# Mutating an antibody Fv against thymidylate kinase

The target was thymidylate kinase (dtmk-1) from Caenorhabditis elegans.

Target sequence: MATDQKRGLLIVFEGLDRSGKSTQAKRLVESINKKSTESGDASSSPSAVLQAFPDRSSSIGKLIDQYLRKEIDMDEHALHLLFSADRFSKNQMIRDNIAKGIDVICDRYCYSGVAYSLAKGLPEQWVRSSDVGLPKPDAVLFFDVSPEVAAQRGGFGEERLETATIQQKVAAVMPTLRDDAYWKTVNADGDLDSVEKNVFRIYENLDREKPFESLEKI

Starting Fv, numbered sequentially along each chain: VH: QITLKESGPTLVKPTQTLTLTCTVSGFSLSSYGVHWIRQPPGKALEWLGVIYSGGSTDYNAAFMSRLTITKDNSKNQVVLTMNNMDPVDTATYYCARKGYYGWGSYFDYWGQGTLVTVSS VL: DIQMTQSPSSLSASVGDRVTITCKASQDISDYVAWYQQKPGKAPKLLIYDASNLETGVPDRFSGSGYGTDFTFTISSLQPEDIATYFCQQYDNYPYTFGQGTKLEIK

Predicted complex (target, then binder):
């Protein structure tokens, strides 16, 4: 019986634009890796890695990036499937890191894909089916920010999915995807340091003893 | 106007099964999980378990062999079933909703509670 | 299981007095502590969450503080309607556990 091997955790950060989630994802990865080094572990491998979706540096991600920057148009079904394909293109990397005990922190995941496609009026069953087979996260940290605080942060709707109209529709859909068994809501109105502290507390409290390789539907 | 209300029998004989229903209003069971907590007379509250918005459950290990929590989102009902009742299970039973923010489950709304007495 | 040791078990005070109640956790629970008021025959009412955050609609004479293992609940100026039992709850890890309670009486 292999009782001493602990896998890494799959931790997903979700939230609207200007929620601070991307900054917090980077800070969490940095904090995990810094504490690992300070404990005197002589490993050359990181204890956590960051994976953003879409991955704009990949072949699939470059197409998505062109769409987001308004350089090309695309059918909404094709776009949805490209976002899903982008996630599946990283499936093996995610599983390999987790098997090695490396945490994977995702900046967006299938919940973003579902929320945006539903907000555009695509059929729900079809939208939810494309990500079946991805690993289920151990936790989703959902960054909830007030409209007042979000309005004061950077970003001025330069990309295609950044309009007030789309963000309002996504804000209405995203809570319907929540499952409080593994979704934790983060109050993102606080300053960066206070939010970071709360995020790290959630991370520290995650259960590392349960196996994780399940096929889940949203 | 968020409310939770417990209903069910107030007297149960030893070895019988208790079934309590929590009826909720003002929020969706598809968005919030519901917890069951009990309070024996003169004693501290005891957390029994939860059914999450997605339908999965977690139970206090001390009770998990005889405890089942189920729900019907369309009826706004959560059901507690507890087998093999004993006089030590005499308590007021509450259902409660967890607060929206943060890590854990502090409980921002509680039902009024229902006293269940287990005796011959 | 995480034990929550609450003191005192009962307390008698006059209107206007400052009242202090403590909870001690058997291990570090960060600030994952809530405080509740429970009047006889009634359900608990949430007053404070995350050790120090006042719940909406709760009077500001109630406050909380602490981090790690030692937590304090304070009523700055006791009012007649504050007669109740007060207790803490940890929510750092399952099973969630509660303090035994402090029965507050007014002289």
């Amino acid at each position: 019986m292999a009782t001493d091997q602990k896998r890494g955790l799959l931790i997903v950060f979700e939230g609207l634009d200007r929620s601070g989630k991307s900054t917090q994802a980077k800070r969490l990865v940095e904090s995990i890796n810094k504490k690992s080094t300070e404990s005197g572990d002589a490993s050359s491998s990181p204890s956590a890695v960051l994976q953003a979706f879409p991955d704009r540096s990949s072949s699939i991600g470059k197409l998505i990036d062109q769409y987001l920057r308004k350089e090309i148009d695309m059918d909404e079904h094709a776009l949805h499937l490209l976002f899903s394909a982008d996630r599946f293109s990283k499936n093996q990397m995610i599983r390999d890191n987790i098997a090695k005990g490396i945490d994977v922190i995702c900046d967006r995941y299938c919940y973003s894909g579902v929320a945006y496609s539903l907000a555009k009026g695509l059929p729900e069953q079809w939208v939810r089916s494309s990500d079946v087979g991805l690993p289920k996260p151990d936790a989703v940290l959902f960054f909830d920010v007030s409209p007042e605080v979000a309005a004061q942060r950077g970003g001025f709707g330069e990309e295609r999915l950044e309009t007030a109209t789309i963000q309002q529709k996504v804000a209405a859909v995203m809570p319907t995807l929540r499952d409080d068994a593994y979704w934790k809501t983060v109050n993102a109105d606080g300053d960066l340091d206070s939010v970071e502290k709360n995020v790290f507390r959630i991370y520290e409290n995650l259960d590392r003893e349960k196996p994780f390789e399940s096929l889940e539907k949203i | 106007q968020i409310t939770l209300k417990e209903s069910g029998p107030t007297l149960v004989k030893p070895t019988q099964t208790l079934t309590l229903t929590c009826t909720v209003s003002g929020f969706s069971l598809s968005s919030y999980g519901v917890h069951w907590i009990r309070q024996p007379p003169g004693k501290a509250l005891e957390w029994l378990g939860v059914i999450y918005s997605g339908g999965s459950t977690d139970y206090n290990a001390a009770f998990m062999s005889r405890l089942t929590i189920t729900k019907d989102n369309s009826k706004n009902q959560v059901v507690l079933t507890m087998n093999n009742m004993d006089p030590v299970d005499t308590a007021t039973y509450y259902c409660a909703r967890k607060g929206y923010y943060g890590w854990g489950s502090y409980f921002d709304y509680w039902g009024q509670g229902t006293l269940v007495t287990v005796s011959s | 299981d995480i034990q929550m040791t609450q003191s005192p078990s009962s307390l008698s005070a006059s209107v206007g007095d400052r009242v202090t109640i403590t909870c001690k956790a058997s291990q570090d629970i960060s600030d994952y502590v809530a405080w509740y008021q429970q009047k006889p025959g009634k359900a608990p009412k949430l007053l404070i969450y995350d050790a120090s955050n006042l719940e909406t609609g709760v009077p500001d004479r109630f406050s909380g503080s602490g981090y790690g293992t030692d937590f304090t609940f304070t009523i700055s100026s006791l009012q007649p309607e504050d007669i109740a039992t007060y207790f803490c709850q940890q929510y750092d890890n399952y099973p969630y556990t509660f303090g035994q309670g402090t029965k507050l009486e007014i002289k």

All structures and binding outcomes here were computed, and none was backed by an experiment.

## Light-chain Y94W/Y96L

The first mutant replaced two CDR-L3 tyrosines with a larger tryptophan and a smaller leucine. The starting Fv had no reliable placement on the target, so neither tyrosine had contacts to assign. Mutant versus starting design, the predicted advantage went to the mutant by a wide margin, and it became the baseline.

Neither new residue touched the target consistently. The benefit may have come through loop shape or packing between the antibody chains, where the end of CDR-L3 usually sits.

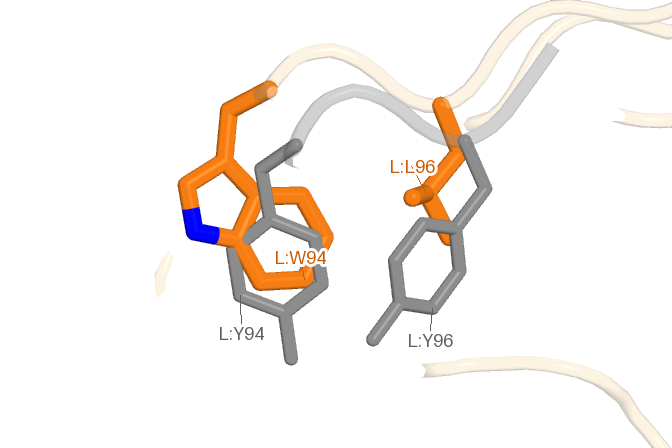
Light-chain Y94W/Y96L, with old side chains in gray and new ones in orange; target residues, blue in other close-ups, were too distant to draw. Only one of the repeated predictions is pictured each time, with dashes for its possible hydrogen bonds; the description keeps to bonds found in a majority of the models.

## Heavy-chain S31W/S53R/G102T

All three original residues made hydrogen bonds: S31 (CDR-H1) through its backbone to target R178, S53 (CDR-H2) to target R178 and D180, and G102 (CDR-H3) backbone to backbone with target T185. Due to these mutations, the predicted interaction was severely undermined.

The Fv no longer had a dependable docking position. Larger side chains plausibly crowded sites that needed a close approach, though any of the three could have been responsible.

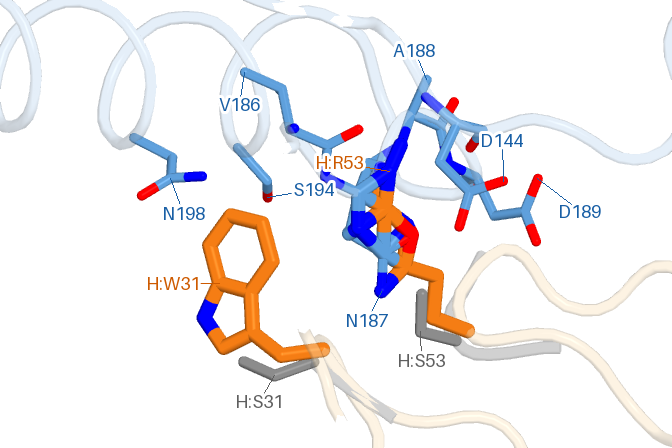
Heavy-chain S53R and S31W, with the old binder laid onto the new pose, near target D144, V186, N187 and D189.

## Heavy-chain S105A with light-chain S30Y/W94Y

Heavy-chain S105 (CDR-H3), light-chain S30 (CDR-L1) and light-chain W94 had no lasting target contacts. Set against the baseline, this mutant was about indistinguishable in predicted binding, and it was not kept.

Light-chain Y30 grazed E204 and N205 on a target helix, and heavy-chain W103 gained packing against target L206. Those additions apparently counted for little.

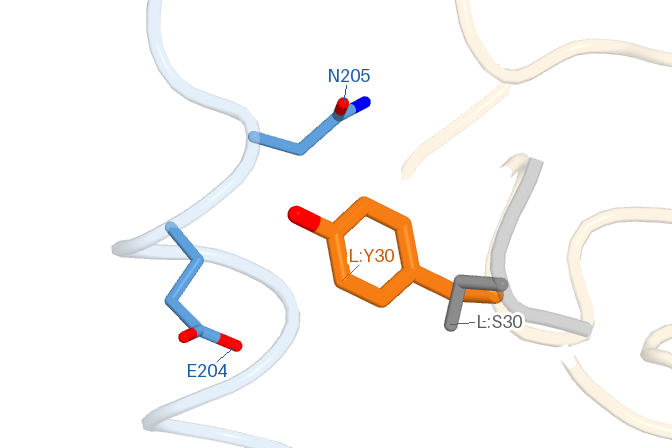
Light-chain S30Y beside target E204 and N205.

## Heavy-chain D58E with light-chain S30Y/W94Y

The same light-chain pair came with a longer acid at heavy-chain 58 in CDR-H2. None of the replaced residues had engaged the target. The predicted call was essentially no effect on binding, so the baseline stayed.

Heavy-chain E58 found no partner, and light-chain Y30 only brushed target N205, probably burying too little of its ring to matter.

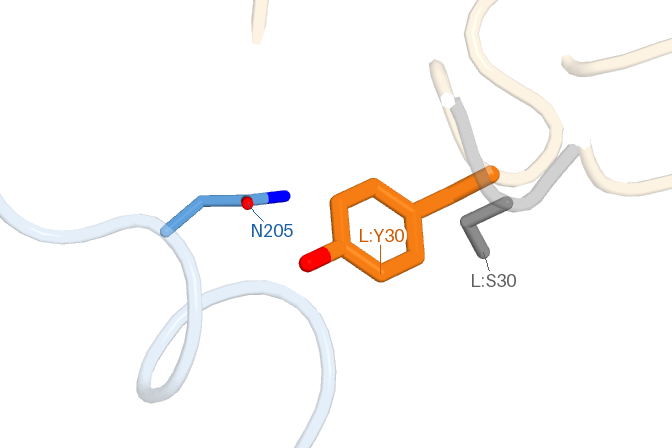
Light-chain S30Y beside target N205.

## Heavy-chain G99D with light-chain S30Y/W94Y

Here the pair was joined by an aspartate replacing heavy-chain G99, a CDR-H3 residue that also lacked a regular target contact. The mutations were predicted to leave the Fv better able to bind, and all three entered the baseline.

Light-chain Y30 now rested against target R208, a reasonable match of aromatic ring and guanidinium group. Heavy-chain D99 and light-chain Y94 stayed out of steady contact. Since the pair had only tied before, the aspartate may have helped indirectly, perhaps by restricting the loop.

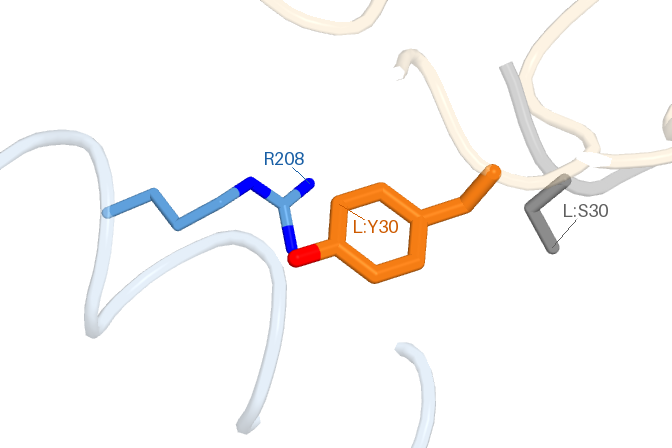
Light-chain S30Y beside target R208.

## Heavy-chain S53T/D99G

Heavy-chain S53 hydrogen-bonded to target D180 and to the backbone at R178 and D180, while heavy-chain D99 had no target partner. With threonine at 53 and glycine back at 99, the modelled complex seemed far more loosely bound.

No convincing binding mode remained. Threonine kept the hydroxyl, but its extra methyl may not have fitted so close to the target loop. Losing the aspartate could also have contributed.

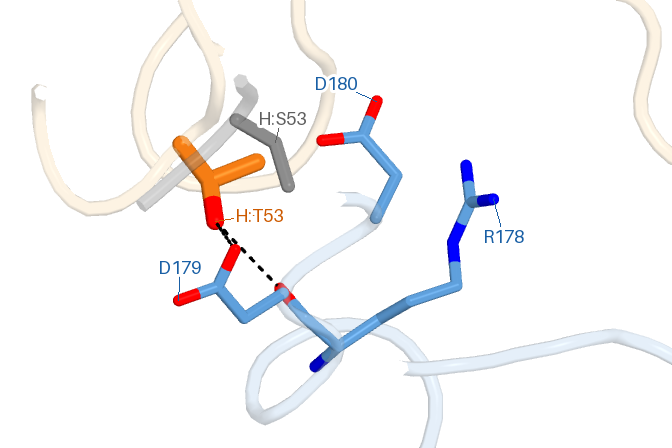
Heavy-chain S53T beside target R178, D179 and D180.

## Heavy-chain D99G with light-chain D28R

The glycine reversion was next combined with a charge reversal in CDR-L1. Neither aspartate had held a target contact. In predicted binding, the advantage lay heavily with the baseline.

The mutant could not be placed reliably, and lost side-chain contacts did not explain why. Removing two acids and adding a base may have disfavored approach to a surface carrying target R201 and R208.

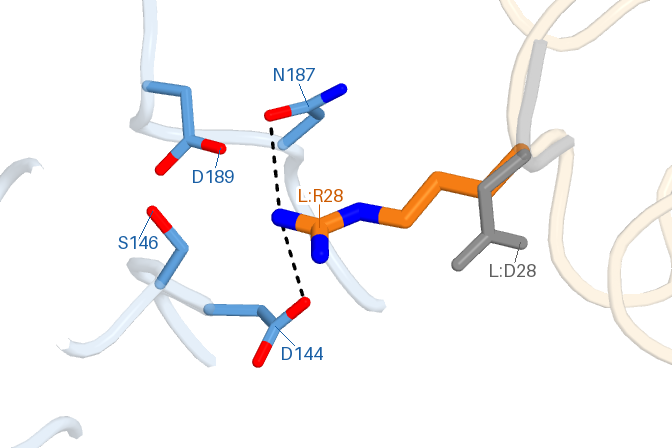
Light-chain D28R, with the old binder laid onto the new pose, near target D144, S146, N187 and D189.

## Heavy-chain S31T/D99G

Heavy-chain S31 used its backbone to bond to target R178, whereas heavy-chain D99 made no stable contact. The predicted interaction was probably weakened by these mutations, and the baseline was retained.

Heavy-chain T31 preserved the hydrogen bond, and heavy-chain W103 added packing against target K184, so the contacts offered no clear reason for a decline.

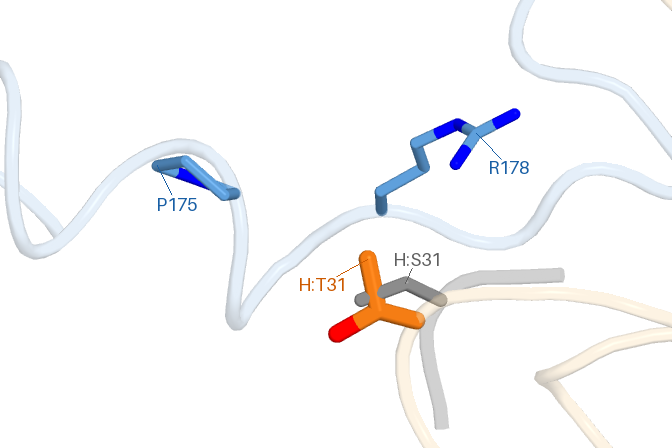
Heavy-chain S31T beside target P175 and R178.

## Heavy-chain D99G with light-chain Y91H/D92N

In CDR-L3, D92 formed a salt bridge with target R208. Its neighbor Y91 and heavy-chain D99 had no persistent contacts. Compared with the baseline, this mutant's predicted binding was far superior, and all three mutations were carried forward.

Light-chain N92 hydrogen-bonded to target N205, while light-chain H91 had no steady partner. In the heavy chain, G99 skimmed target R178, K98 packed against target D180, Y100 made a backbone hydrogen bond to target T185, and W103 met target K184. Light-chain D50 lost its salt bridge to target R201. One reading was that a smaller ring at light-chain 91 let CDR-H3 settle better, but the three effects were not separated.

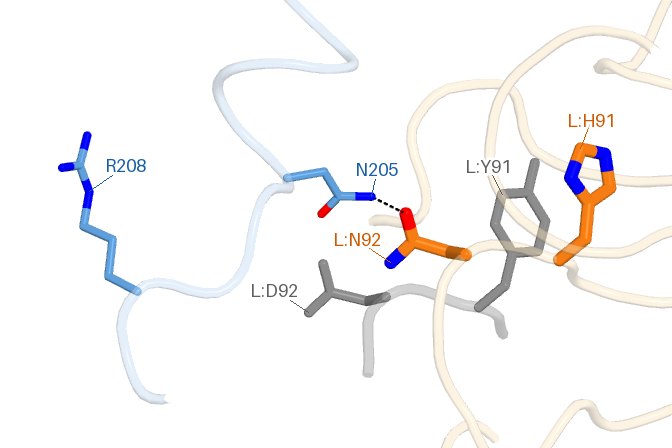
Light-chain D92N and Y91H with target N205 and R208.

## Light-chain T56R/H91Y/N92D

This mutant restored the earlier residues at 91 and 92 and put arginine in CDR-L2. Of those replaced, only N92 had a contact, its hydrogen bond to target N205. The predicted call was sharply reduced binding.

Light-chain D92 regained the salt bridge to target R208, but heavy-chain Y100 lost its packing against target R178. Light-chain R56 and Y91 made no lasting contacts, suggesting an indirect cost.

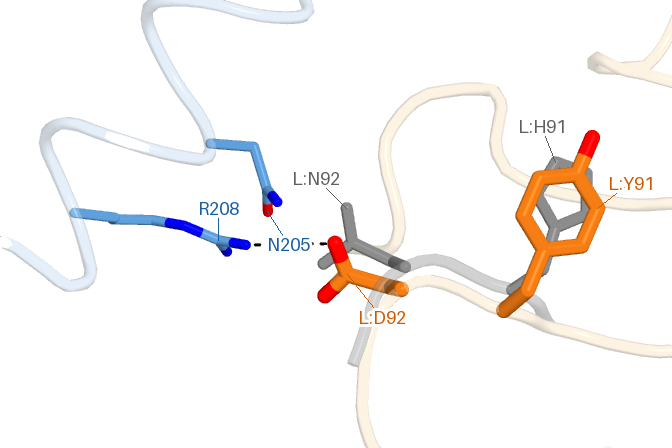
Light-chain N92D and H91Y with target N205 and R208.

## Light-chain D50Y/H91Y/N92D

The same reversions came with a tyrosine at CDR-L2 D50, which by now had no regular target partner. Again only N92 had been engaged, with target N205. The Fv was predicted to be much less able to bind.

Light-chain D92 hardly reached target N205. Although light-chain Y32 gained packing against target R201, the heavy chain lost hydrogen bonds from S53 to target R178 and from Y100 to target T185, plus K98's contact with target D180. Light-chain changes thus seemed able to unseat the heavy chain.

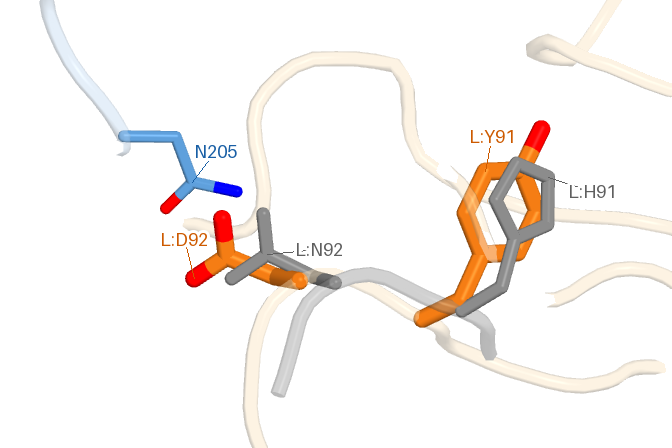
Light-chain N92D and H91Y with target N205.

## Heavy-chain S31T

This time heavy-chain S31, with its backbone bond to target R178, was mutated alone. With threonine there, the modelled complex seemed about as tightly bound, and serine stayed in the baseline.

The bond survived, as made sense for a main-chain interaction. That pointed toward D99G in the earlier probable decline of heavy-chain S31T/D99G, although the light-chain background differed.

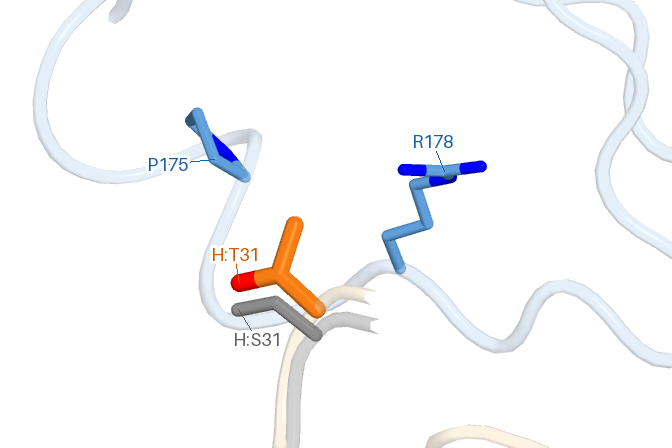
Heavy-chain S31T with target P175 and R178.

## Light-chain D31E/H91Y/N92D

Light-chain D31 in CDR-L1 formed a salt bridge with target R201, N92 bonded to target N205, and H91 had no steady contact. Between mutant and baseline, the predicted advantage went to the baseline.

Light-chain E31 kept the bridge and added packing, and light-chain D92 and Y30 both engaged target R208. New hydrogen bonds joined light-chain Y32 to target N205 and heavy-chain W103 to target K184, while heavy-chain K98 left target D180. The added contacts did not rescue the mutant, which shared H91Y/N92D with two earlier losers.

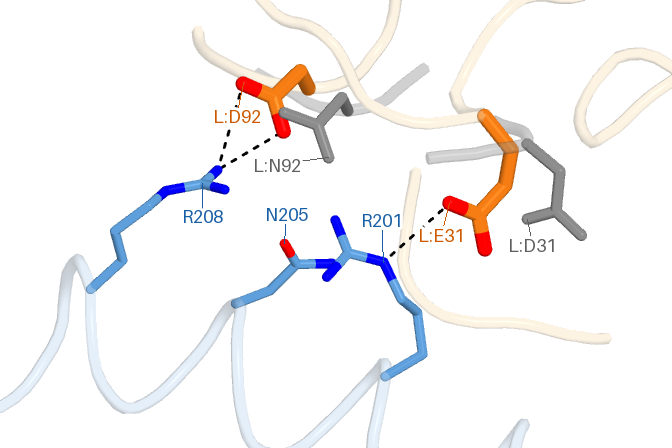
Light-chain N92D and D31E with target R201, N205 and R208.

## Light-chain N92D

This mutation alone exchanged the amide that bonded to target N205 for a similarly sized acid. The predicted interaction was essentially undisturbed, and the baseline kept asparagine.

Light-chain D92 hydrogen-bonded to target N205 through both backbone and side chain. Since either residue served, H91Y became the likeliest shared cause of the three losses involving both reversions, though it was never tested alone.

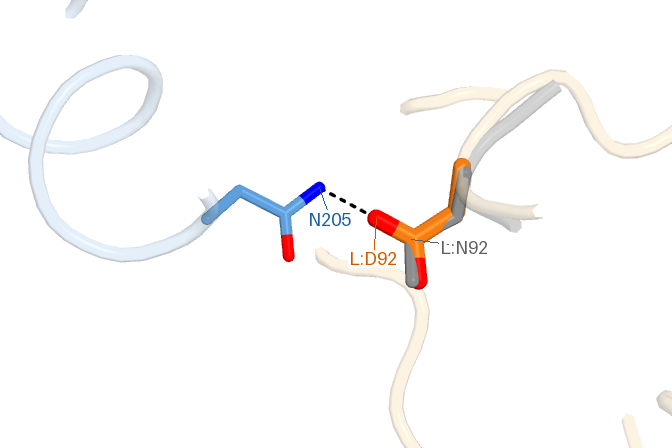
Light-chain N92D beside target N205.

## The best design and what the predictions favored

The best design came from heavy-chain D99G with light-chain Y91H/D92N. Relative to the start, it carried light-chain S30Y/Y91H/D92N/Y96L and an unchanged heavy chain, with a confidently modelled interface and far better predicted binding.

Final sequence: VH: QITLKESGPTLVKPTQTLTLTCTVSGFSLSSYGVHWIRQPPGKALEWLGVIYSGGSTDYNAAFMSRLTITKDNSKNQVVLTMNNMDPVDTATYYCARKGYYGWGSYFDYWGQGTLVTVSS VL: DIQMTQSPSSLSASVGDRVTITCKASQDIYDYVAWYQQKPGKAPKLLIYDASNLETGVPDRFSGSGYGTDFTFTISSLQPEDIATYFCQQHNNYPLTFGQGTKLEIK

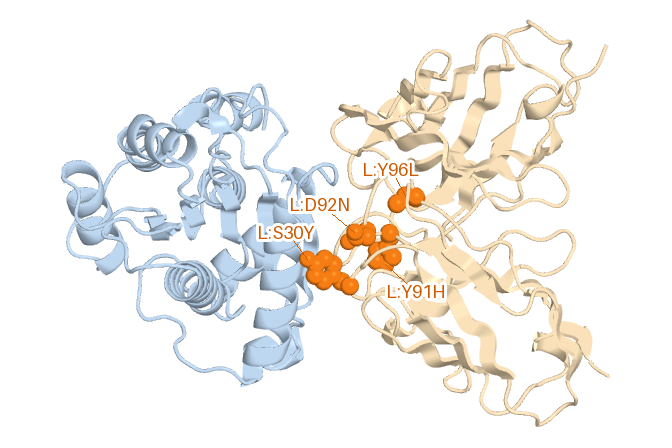
The whole final complex, with the target in pale blue, the binder in pale orange and side chains differing from the start as orange spheres.

The predictions favored small heavy-chain residues hydrogen-bonding to the target's R178 to D180 loop: serine or threonine at 31, serine at 53, and glycines at 33 and 54, with Y52 and K98 packing alongside. In heavy-chain CDR-H3, aromatic Y100 and Y101 covered the target strand around T185, G102 paired with its backbone, and W103 lay against target K184, I202, N205 and L206.

On the light chain, they favored an acid at 31 facing target R201, asparagine or aspartate at 92 facing target N205 and, by inference, histidine over tyrosine at 91. Light-chain Y30 and L96 arrived in winning combinations, but neither was isolated.

The changes to avoid, each seen only in combination, were bulky replacements across heavy-chain 31, 53 and 102, even threonine at heavy-chain 53, arginine at light-chain 28 or 56, and tyrosine at light-chain 50. Keeping the heavy-chain loops seated appeared to matter more to predicted binding than adding light-chain contacts.